Student: What is the target, and where does the binder sit?

Tutor: It is a GNAT family acetyltransferase from Clostridiaceae, possibly just one domain of it. A 63-residue minibinder is modelled against a target helix and the neighbouring strands and loops, a surface mixing hydrophobic and charged side chains.

Student: Here is the target sequence: MNFREANANDVNELVLLFKNLQDMHSENVTNVFNQNIDEYILMDYVSKVISSENYNFYIAEDEKKIIGALEVITIIEKDNPVFKSREYALIDKLIVDNYYRGYGIGSRLIEYAEKDLKSRGIKEIEIYVWEFNKGALNLYEKKGYKTICRRMAKSI

And here is the starting binder: MKYKVADMTPEEAREALERVVKVFNEAGMSPERARADAEILQELYPDFDVWLDEEGRFQARPK

Co-folded model of the target and the binder:
């Protein structure tokens, strides 16, 4: 089991991973890839994301197969009259192949990303996660993440 | 399958972008991710305006 940052040579395998996960996770609102998007668009998009300085794409490998991915965006908030600007990382997507669930891959991806981001001088990490994803919420809470806001809704 | 967005006819690009916008609006992205992806889509589709409306939804139209 190997953990590393993605590079341009990973685009094809990442597209396959995300397309397969979209088929299995079409109801998972955290996945930007779903079964109805054309492959060539996914390739261009993923290639652009991997080459972007604002994205870090961390992957888990088992026997040279990509089995999990963590997407992180570096955010720079501008100065405003009330608050100083700051730089932080946002974890927006965590994907683990269904056949590999239950082996702590998600936890290890997060740990790898935290170490790498810290080494780059990032001091704050935020996570965007839907409330219905109870497994992910529990994982992040055990890693010391705390809720900083809630978006709540009611049918009327 | 080998087509990059840059190799599409204007009509092909419009149809592709319409599908992308629909998919991205269903993805449940954070507002921060949506802003970052709008920039990516703007780069991929230079003959279109791509933006987020007041409700944070992806919109697109020809320039």
């Amino acid at each position: 089991m190997n953990f590393r940052e993605a590079n341009a040579n990973d685009v094809n395998e990442l597209v396959l991973l995300f397309k397969n996960l979209q088929d299995m996770h079409s109801e998972n609102v955290t996945n930007v890839f779903n079964q109805n998007i054309d492959e060539y668009i996914l390739m261009d998009y993923v290639s652009k994301v991997i080459s972007s300085e604002n994205y870090n794409f961390y992957i888990a490998e088992d026997e040279k197969k990509i089995i999990g991915a963590l997407e992180v965006i570096t955010i720079i908030e501008k100065d405003n009259p009330v608050f100083k600007s700051r730089e932080y990382a946002l974890i927006d997507k965590l994907i683990v192949d269904n056949y590999y669930r239950g082996y702590g891959i998600g936890s290890r991806l997060i740990e790898y990303a935290e170490k790498d981001l810290k080494s780059r001088g990032i001091k704050e990490i935020e996570i965007y996660v839907w409330e219905f994803n109870k497994g992910a919420l529990n994982l992040y809470e055990k890693k010391g993440y705390k809720t900083i806001c809630r978006r709540m809704a009611k049918s009327i | 399958m080998k087509y990059k967005v840059a190799d599409m006819t204007p009509e092909e690009a419009r149809e592709a972008l319409e599908r992308v916008v629909k998919v991205f609006n269903e993805a449940g992205m954070s507002p921060e991710r949506a802003r970052a992806d709008a920039e990516i889509l703007q780069e991929l589709y230079p003959d279109f305006d791509v933006w987020l409306d007041e409700e944070g939804r992806f919109q697109a139209r020809p320039k």

How are mutations judged?

Tutor: The structures and the effects on binding all come from computation, and none is measured. Each round mutates the template, meaning the best binder so far.

Student: If you tried Met1Val + Ala27Ile + Gly28Val, what would you anticipate?

Tutor: A large predicted decline. Val1 loses a faint contact with target Tyr40, and Ile27 meets target Gln22. Val28 rests against target Trp130 but lacks glycine's backbone hydrogen bond to it. That loop may need glycine's flexibility, though no mutation is isolated here.

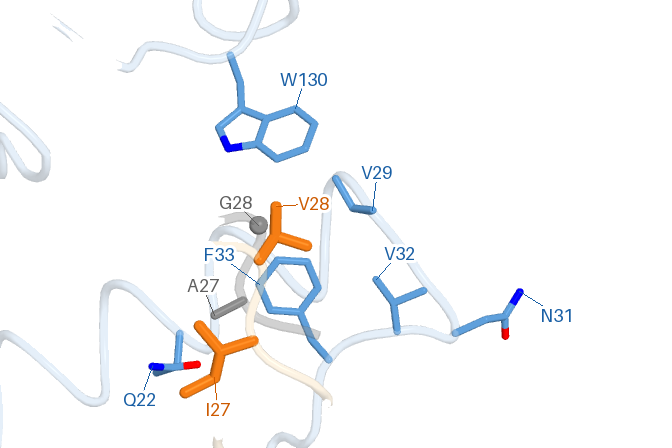
Gly28Val and Ala27Ile near target Gln22, Val29, Val32 and Trp130, with old side chains gray, new ones orange and target residues blue. Each close-up shows one of several predicted models, with close polar atoms joined by dashes; the text follows the consensus of the predictions, so the two can differ.

Student: If Arg33Lys were made, would binding suffer?

Tutor: No, predicted binding improves, and this becomes the template. In the binder's second helix, arginine forms salt bridges with target Glu71 and Asp92. Lysine keeps the Glu71 bridge and the hydrogen bond to target Tyr45, while binder Ala36 gains a backbone hydrogen bond to target Tyr55. A slimmer cation may fit this acidic patch better.

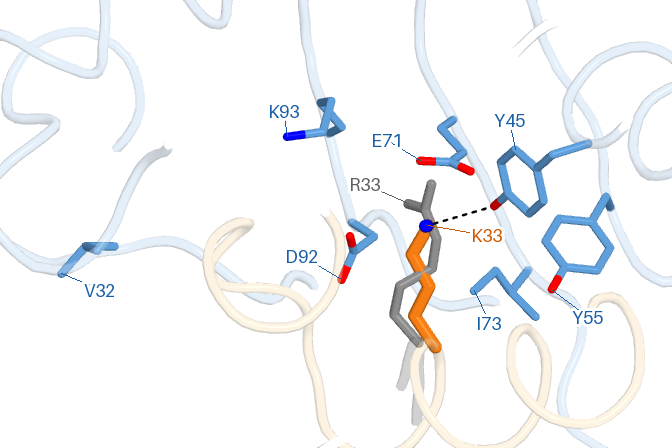
Arg33Lys among target Tyr45, Tyr55, Glu71 and Asp92.

Student: Could you tell me whether Val5Asn + Arg19Val + Ile40Leu makes a weaker binder?

Tutor: Yes, far weaker in the prediction. In the template, Val5's backbone bonds to target Asp44, Arg19 pairs with target Asp38, and Ile40 nestles among target Tyr45, Lys48, Val49 and Tyr55. The variant cannot be placed reliably, so its contacts and the culprit are unknown.

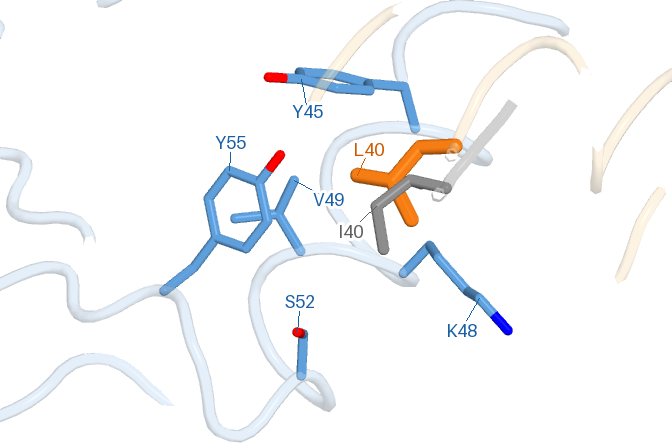
Ile40Leu beside target Tyr45, Lys48, Val49 and Tyr55.

Student: What does Leu44His do to binding?

Tutor: It greatly weakens predicted binding. Leu44, in the second helix, lies against target Asp44, Tyr45 and Lys48. Histidine yields no dependable pose; presumably its polar ring is a poor substitute for leucine's hydrophobic packing.

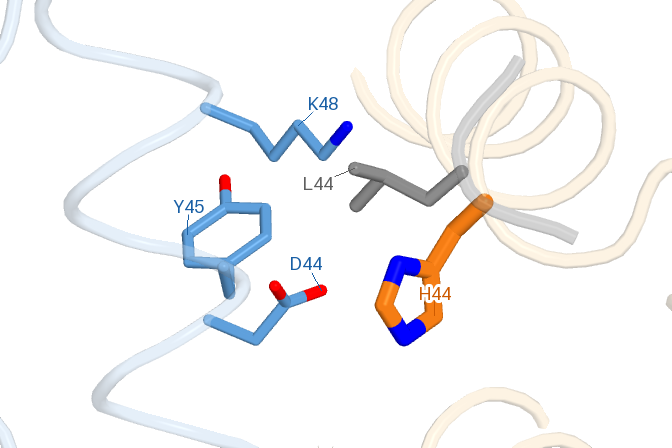
Leu44His beside target Asp44, Tyr45 and Lys48.

Student: What would you anticipate from Lys33Met?

Tutor: A decline in computed binding. Methionine touches target Tyr55, Glu71, Ile73 and Asp92, but loses the salt bridge to Glu71 and the hydrogen bond to target Tyr45. Filling the space is apparently not enough without the charge.

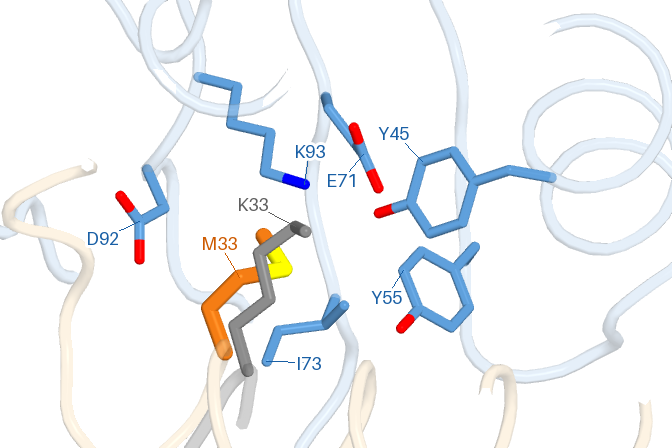
Lys33Met among target Tyr45, Glu71, Ile73 and Asp92.

Student: Would binding suffer with Lys33Asp?

Tutor: Yes, it is predicted to suffer severely, with no trustworthy pose. A short, negative side chain replaces the lysine facing target Glu71 and Asp92, probably turning attraction into repulsion.

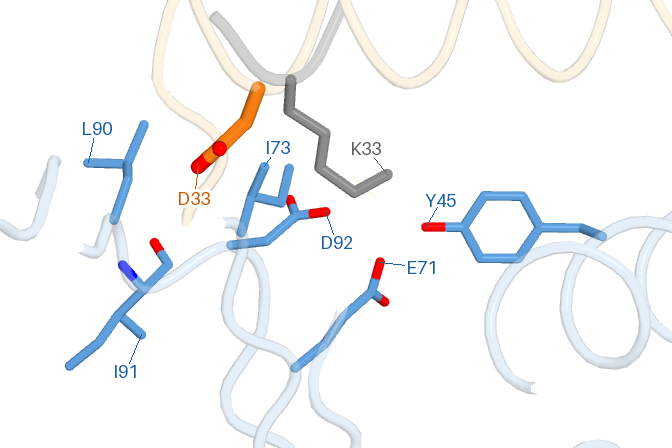
Lys33Asp near target Tyr45, Glu71 and Asp92.

Student: I wonder whether Lys4His makes this a weaker binder.

Tutor: It is predicted to be stronger, in fact, and joins the template. Lys4, in the binder's opening loop, only grazes target Asp44, whereas histidine sits against it and forms a hydrogen bond. That seems to outweigh the lost contacts of binder Met1 and Tyr3 with target Tyr40 and Met43, respectively.

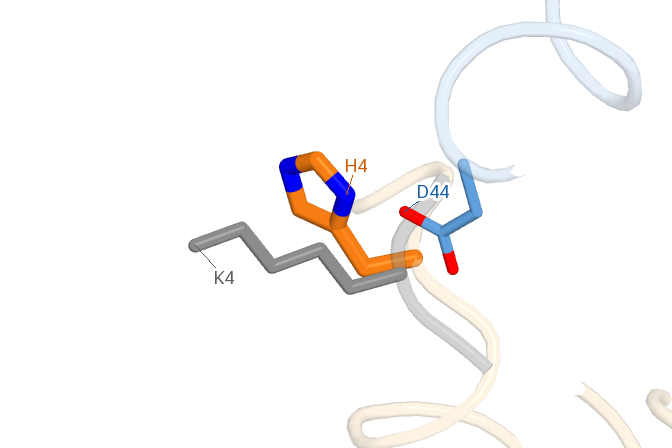
Lys4His beside target Asp44.

Student: What does Arg19Lys + Val20Met + Lys33Phe do?

Tutor: It weakens modelled binding. In the first helix, Lys19 pairs with target Asp38, and Met20 extends from target Ile41 to Ile37 and Tyr45. Phe33 packs against the target's strands but gives up lysine's salt bridge and hydrogen bond, while binder Asp37 comes close to the like-charged target Glu71. Losing the cation plausibly contributes, as with Lys33Met.

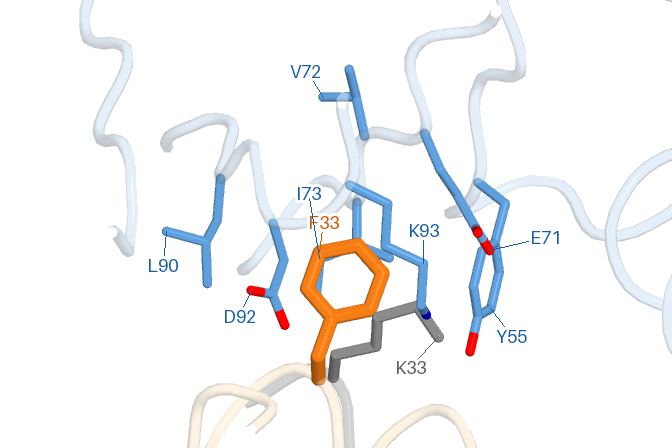
Lys33Phe among target Glu71, Val72, Ile73, Leu90 and Asp92.

Student: If you tried Val5Ile, what would you expect?

Tutor: A predicted decline. Isoleucine reaches target Ile41, but the loop's backbone hydrogen bond to target Asp44 disappears, as does binder Arg19's contact with Ile41. The extra bulk may displace the loop in this template.

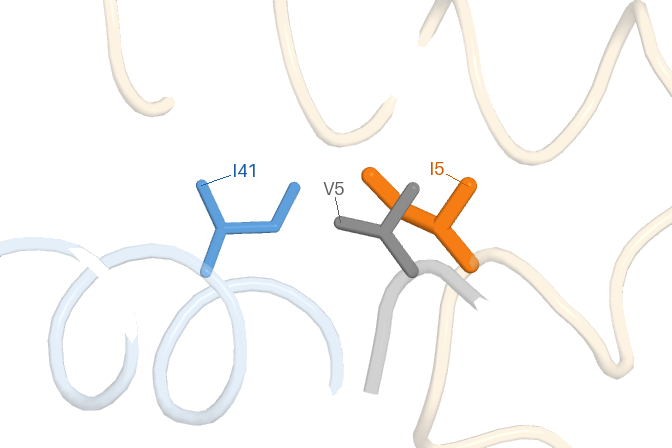
Val5Ile beside target Ile41, with the old binder laid onto the new pose.

Student: If Tyr45Trp were made in the binder, would binding suffer?

Tutor: No, it is expected to hold about steady, so the template stays. Either ring at this loop position only brushes target Ile41. The pose shifts, and gains and losses may cancel: binder Lys33 adds a salt bridge to target Asp92, for example, while binder Arg19 and Val20 leave target Ile41.

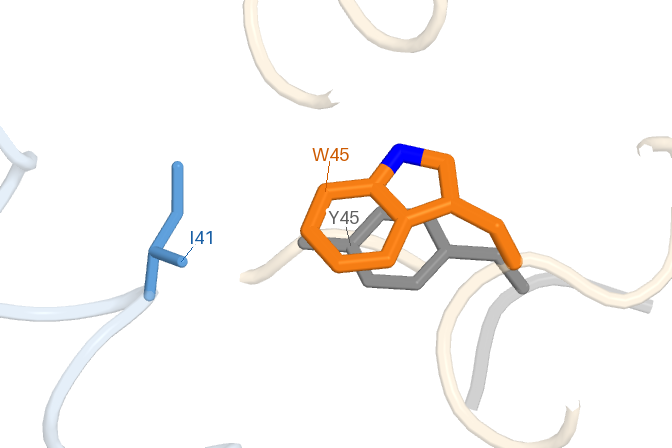
Binder Tyr45Trp beside target Ile41.

Student: Might Phe24Trp + Ser30Asn + Ala36Glu make a weaker binder?

Tutor: Yes, a much weaker one by prediction. Trp24 keeps phenylalanine's contact with target Tyr45. Asn30 touches target Leu90 and Tyr128 but loses serine's hydrogen bonding to target Asp92. Glu36 trades target Tyr55 for Ile73 and brings negative charge toward an acidic region. Any of these could contribute.

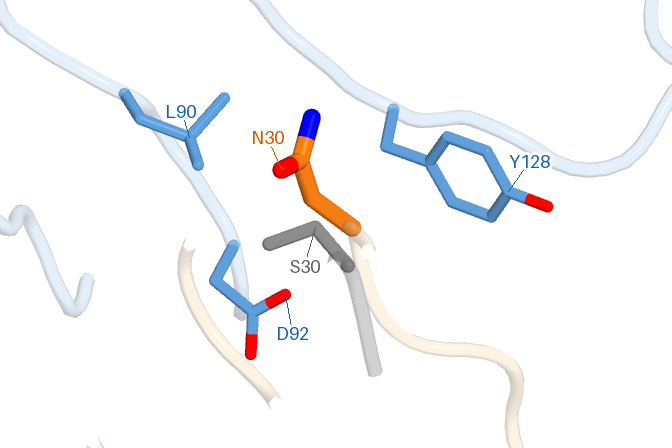
Ser30Asn near target Leu90, Asp92 and Tyr128.

Student: What does Arg19Lys + Pro31Met + Asp37Tyr do to binding?

Tutor: It sharply weakens predicted binding, leaving the binder's position uncertain. In the template, Arg19 touches target Ile41, Pro31 rests on target Tyr128, and Asp37 hydrogen-bonds to target Tyr45 and Tyr55. A bulky tyrosine could disrupt those bonds, but its effect cannot be separated from the others.

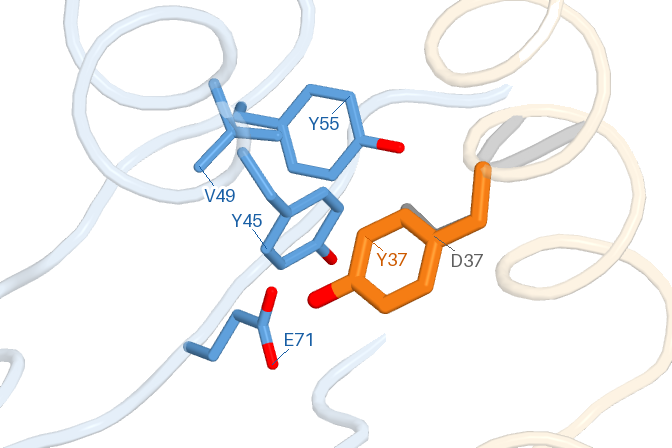
Asp37Tyr near target Tyr45, Val49, Tyr55 and Glu71, with the variant laid onto the earlier design's pose.

Student: What outcome would you anticipate for Tyr3Phe + Lys22Glu + Glu43Arg?

Tutor: A steep computed decline, with no reliable pose to inspect. Beforehand, Tyr3 leans on target Tyr40, Lys22 has no lasting target contact, and Glu43 forms a salt bridge with target Lys48. Arginine might repel that lysine, although the other mutations may matter too.

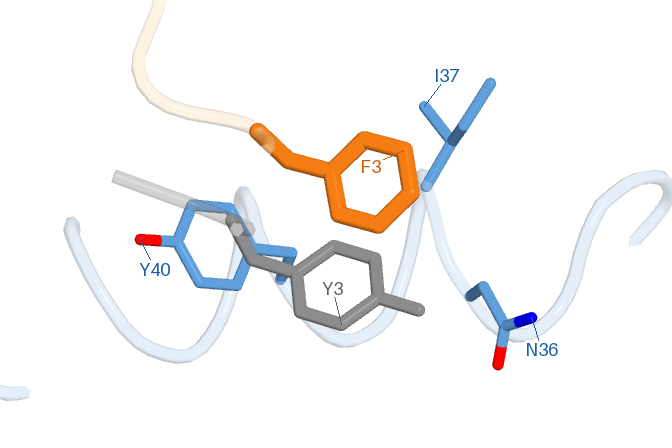
Tyr3Phe near target Asn36, Ile37 and Tyr40.

Student: Would Ile40Val make binding suffer?

Tutor: No, modelled binding stays about level, and the template keeps isoleucine. From the second helix, valine reaches the same target residues, Tyr45, Lys48, Val49 and Tyr55, so a slightly smaller branched side chain seems sufficient.

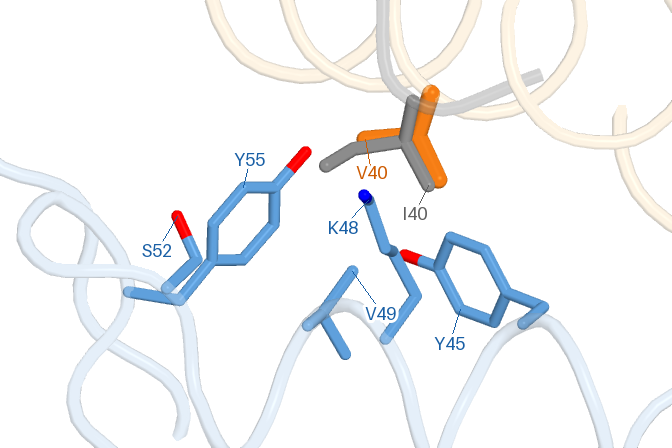
Ile40Val among target Tyr45, Lys48, Val49 and Tyr55.

Student: Can you tell me if Gly28Asp weakens the binder?

Tutor: Yes, it is predicted to bind more weakly. Like valine earlier, aspartate contacts target Trp130 without glycine's backbone hydrogen bond. Other contacts rearrange, with binder Leu44 leaving target Lys48. Glycine may allow a loop shape that these side chains disturb.

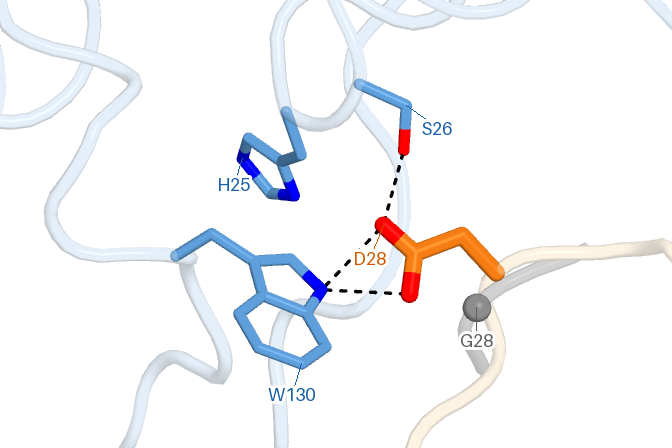
Gly28Asp near target His25, Ser26 and Trp130.

Student: What does Tyr3Lys + Val5Ile + Glu32Pro do?

Tutor: It strengthens predicted binding, and all three enter the template. Lys3 only skims target Asp38 and Tyr40, giving up tyrosine's packing on the latter. Ile5 touches target Ile41 and this time keeps the backbone hydrogen bond to target Asp44. Pro32 retains target Ile75 and Leu90 and adds Tyr128. Proline often suits a helix's first turn, and may match this hydrophobic patch better than glutamate.

Student: Yet Val5Ile alone is unfavorable.

Tutor: Yes, so context seems to matter, and no single mutation earns the credit. The pose also shifts, and binder Gly28 loses its hydrogen bond to target Trp130, so that bond appears dispensable.

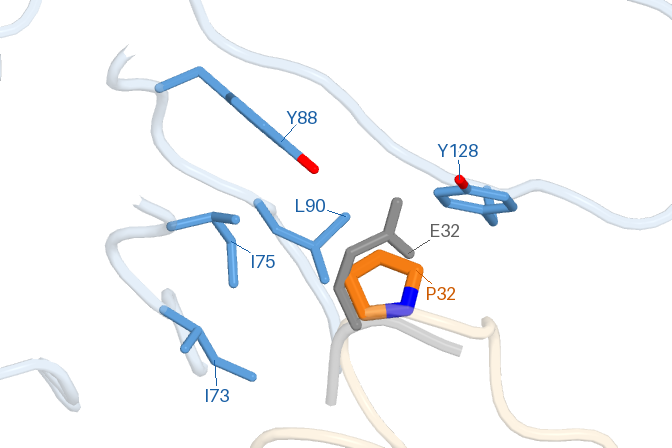
Glu32Pro among target Ile75, Leu90 and Tyr128.

Student: If you tried Leu44Val, what would you anticipate?

Tutor: A decline in predicted binding. Valine still meets target Asp44 and Lys48 but no longer reaches Tyr45. Together with the histidine result, this suggests that the position needs both hydrophobicity and length.

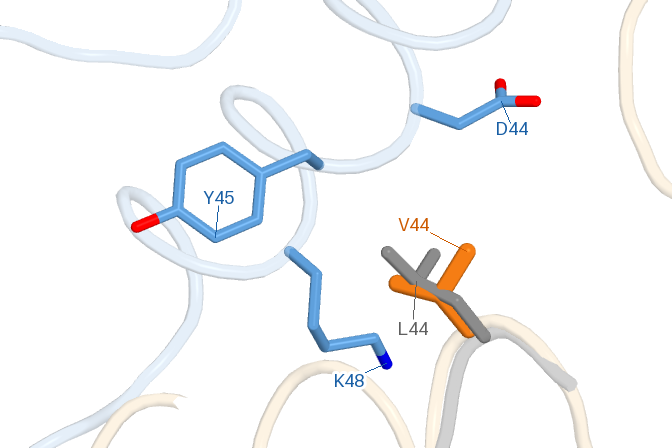
Leu44Val beside target Asp44, Tyr45 and Lys48.

Student: If Met1Asn were made, would binding suffer?

Tutor: No, computed binding is essentially unchanged, and the template stays. Met1's backbone hydrogen bond to target Asp38 gives way to a glancing contact, suggesting that this terminal bond contributes little.

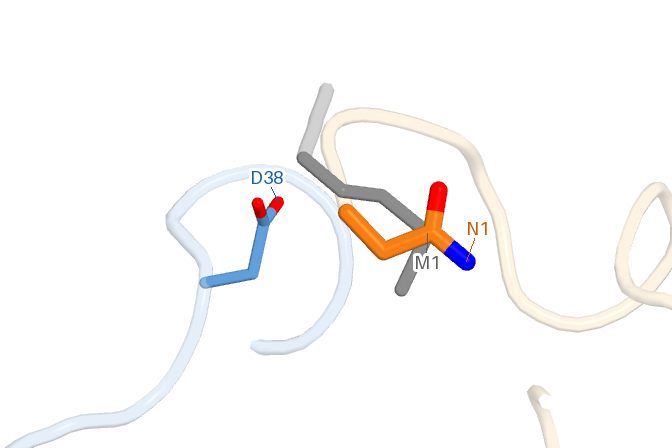
Met1Asn beside target Asp38.

Student: Which design is best overall?

Tutor: The one carrying Tyr3Lys + Lys4His + Val5Ile + Glu32Pro + Arg33Lys. Its predicted binding is far better than the starting binder's, and its interface is modelled with confidence.

Its sequence is: MKKHIADMTPEEAREALERVVKVFNEAGMSPPKARADAEILQELYPDFDVWLDEEGRFQARPK

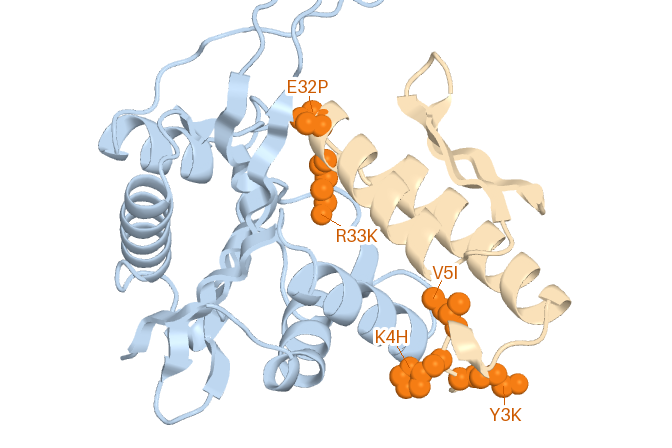
The whole final complex, with the target pale blue, the binder pale orange and side chains that differ from the start as orange spheres.

Student: So what does this target want from a binder?

Tutor: The predictions favor a positive charge at binder position 33, preferably lysine, facing target Glu71 and Asp92. Along the same helix, they favor isoleucine or valine at 40 and leucine at 44, covering target Tyr45 and Lys48. Binder Asp37 bonds to target Tyr45 and Tyr55, and binder Glu43 pairs with target Lys48; both look worth keeping, though neither is changed alone.

In the opening loop, they favor histidine at 4 and a backbone at 5 that can hydrogen-bond, both engaging target Asp44. Proline at 32 fits against target Ile75, Leu90 and Tyr128, at least in combination with Lys3 and Ile5.

They argue against neutral or acidic residues at binder position 33, shorter or polar ones at 44, and replacing Gly28. Binder positions 1 and 45 appear more forgiving.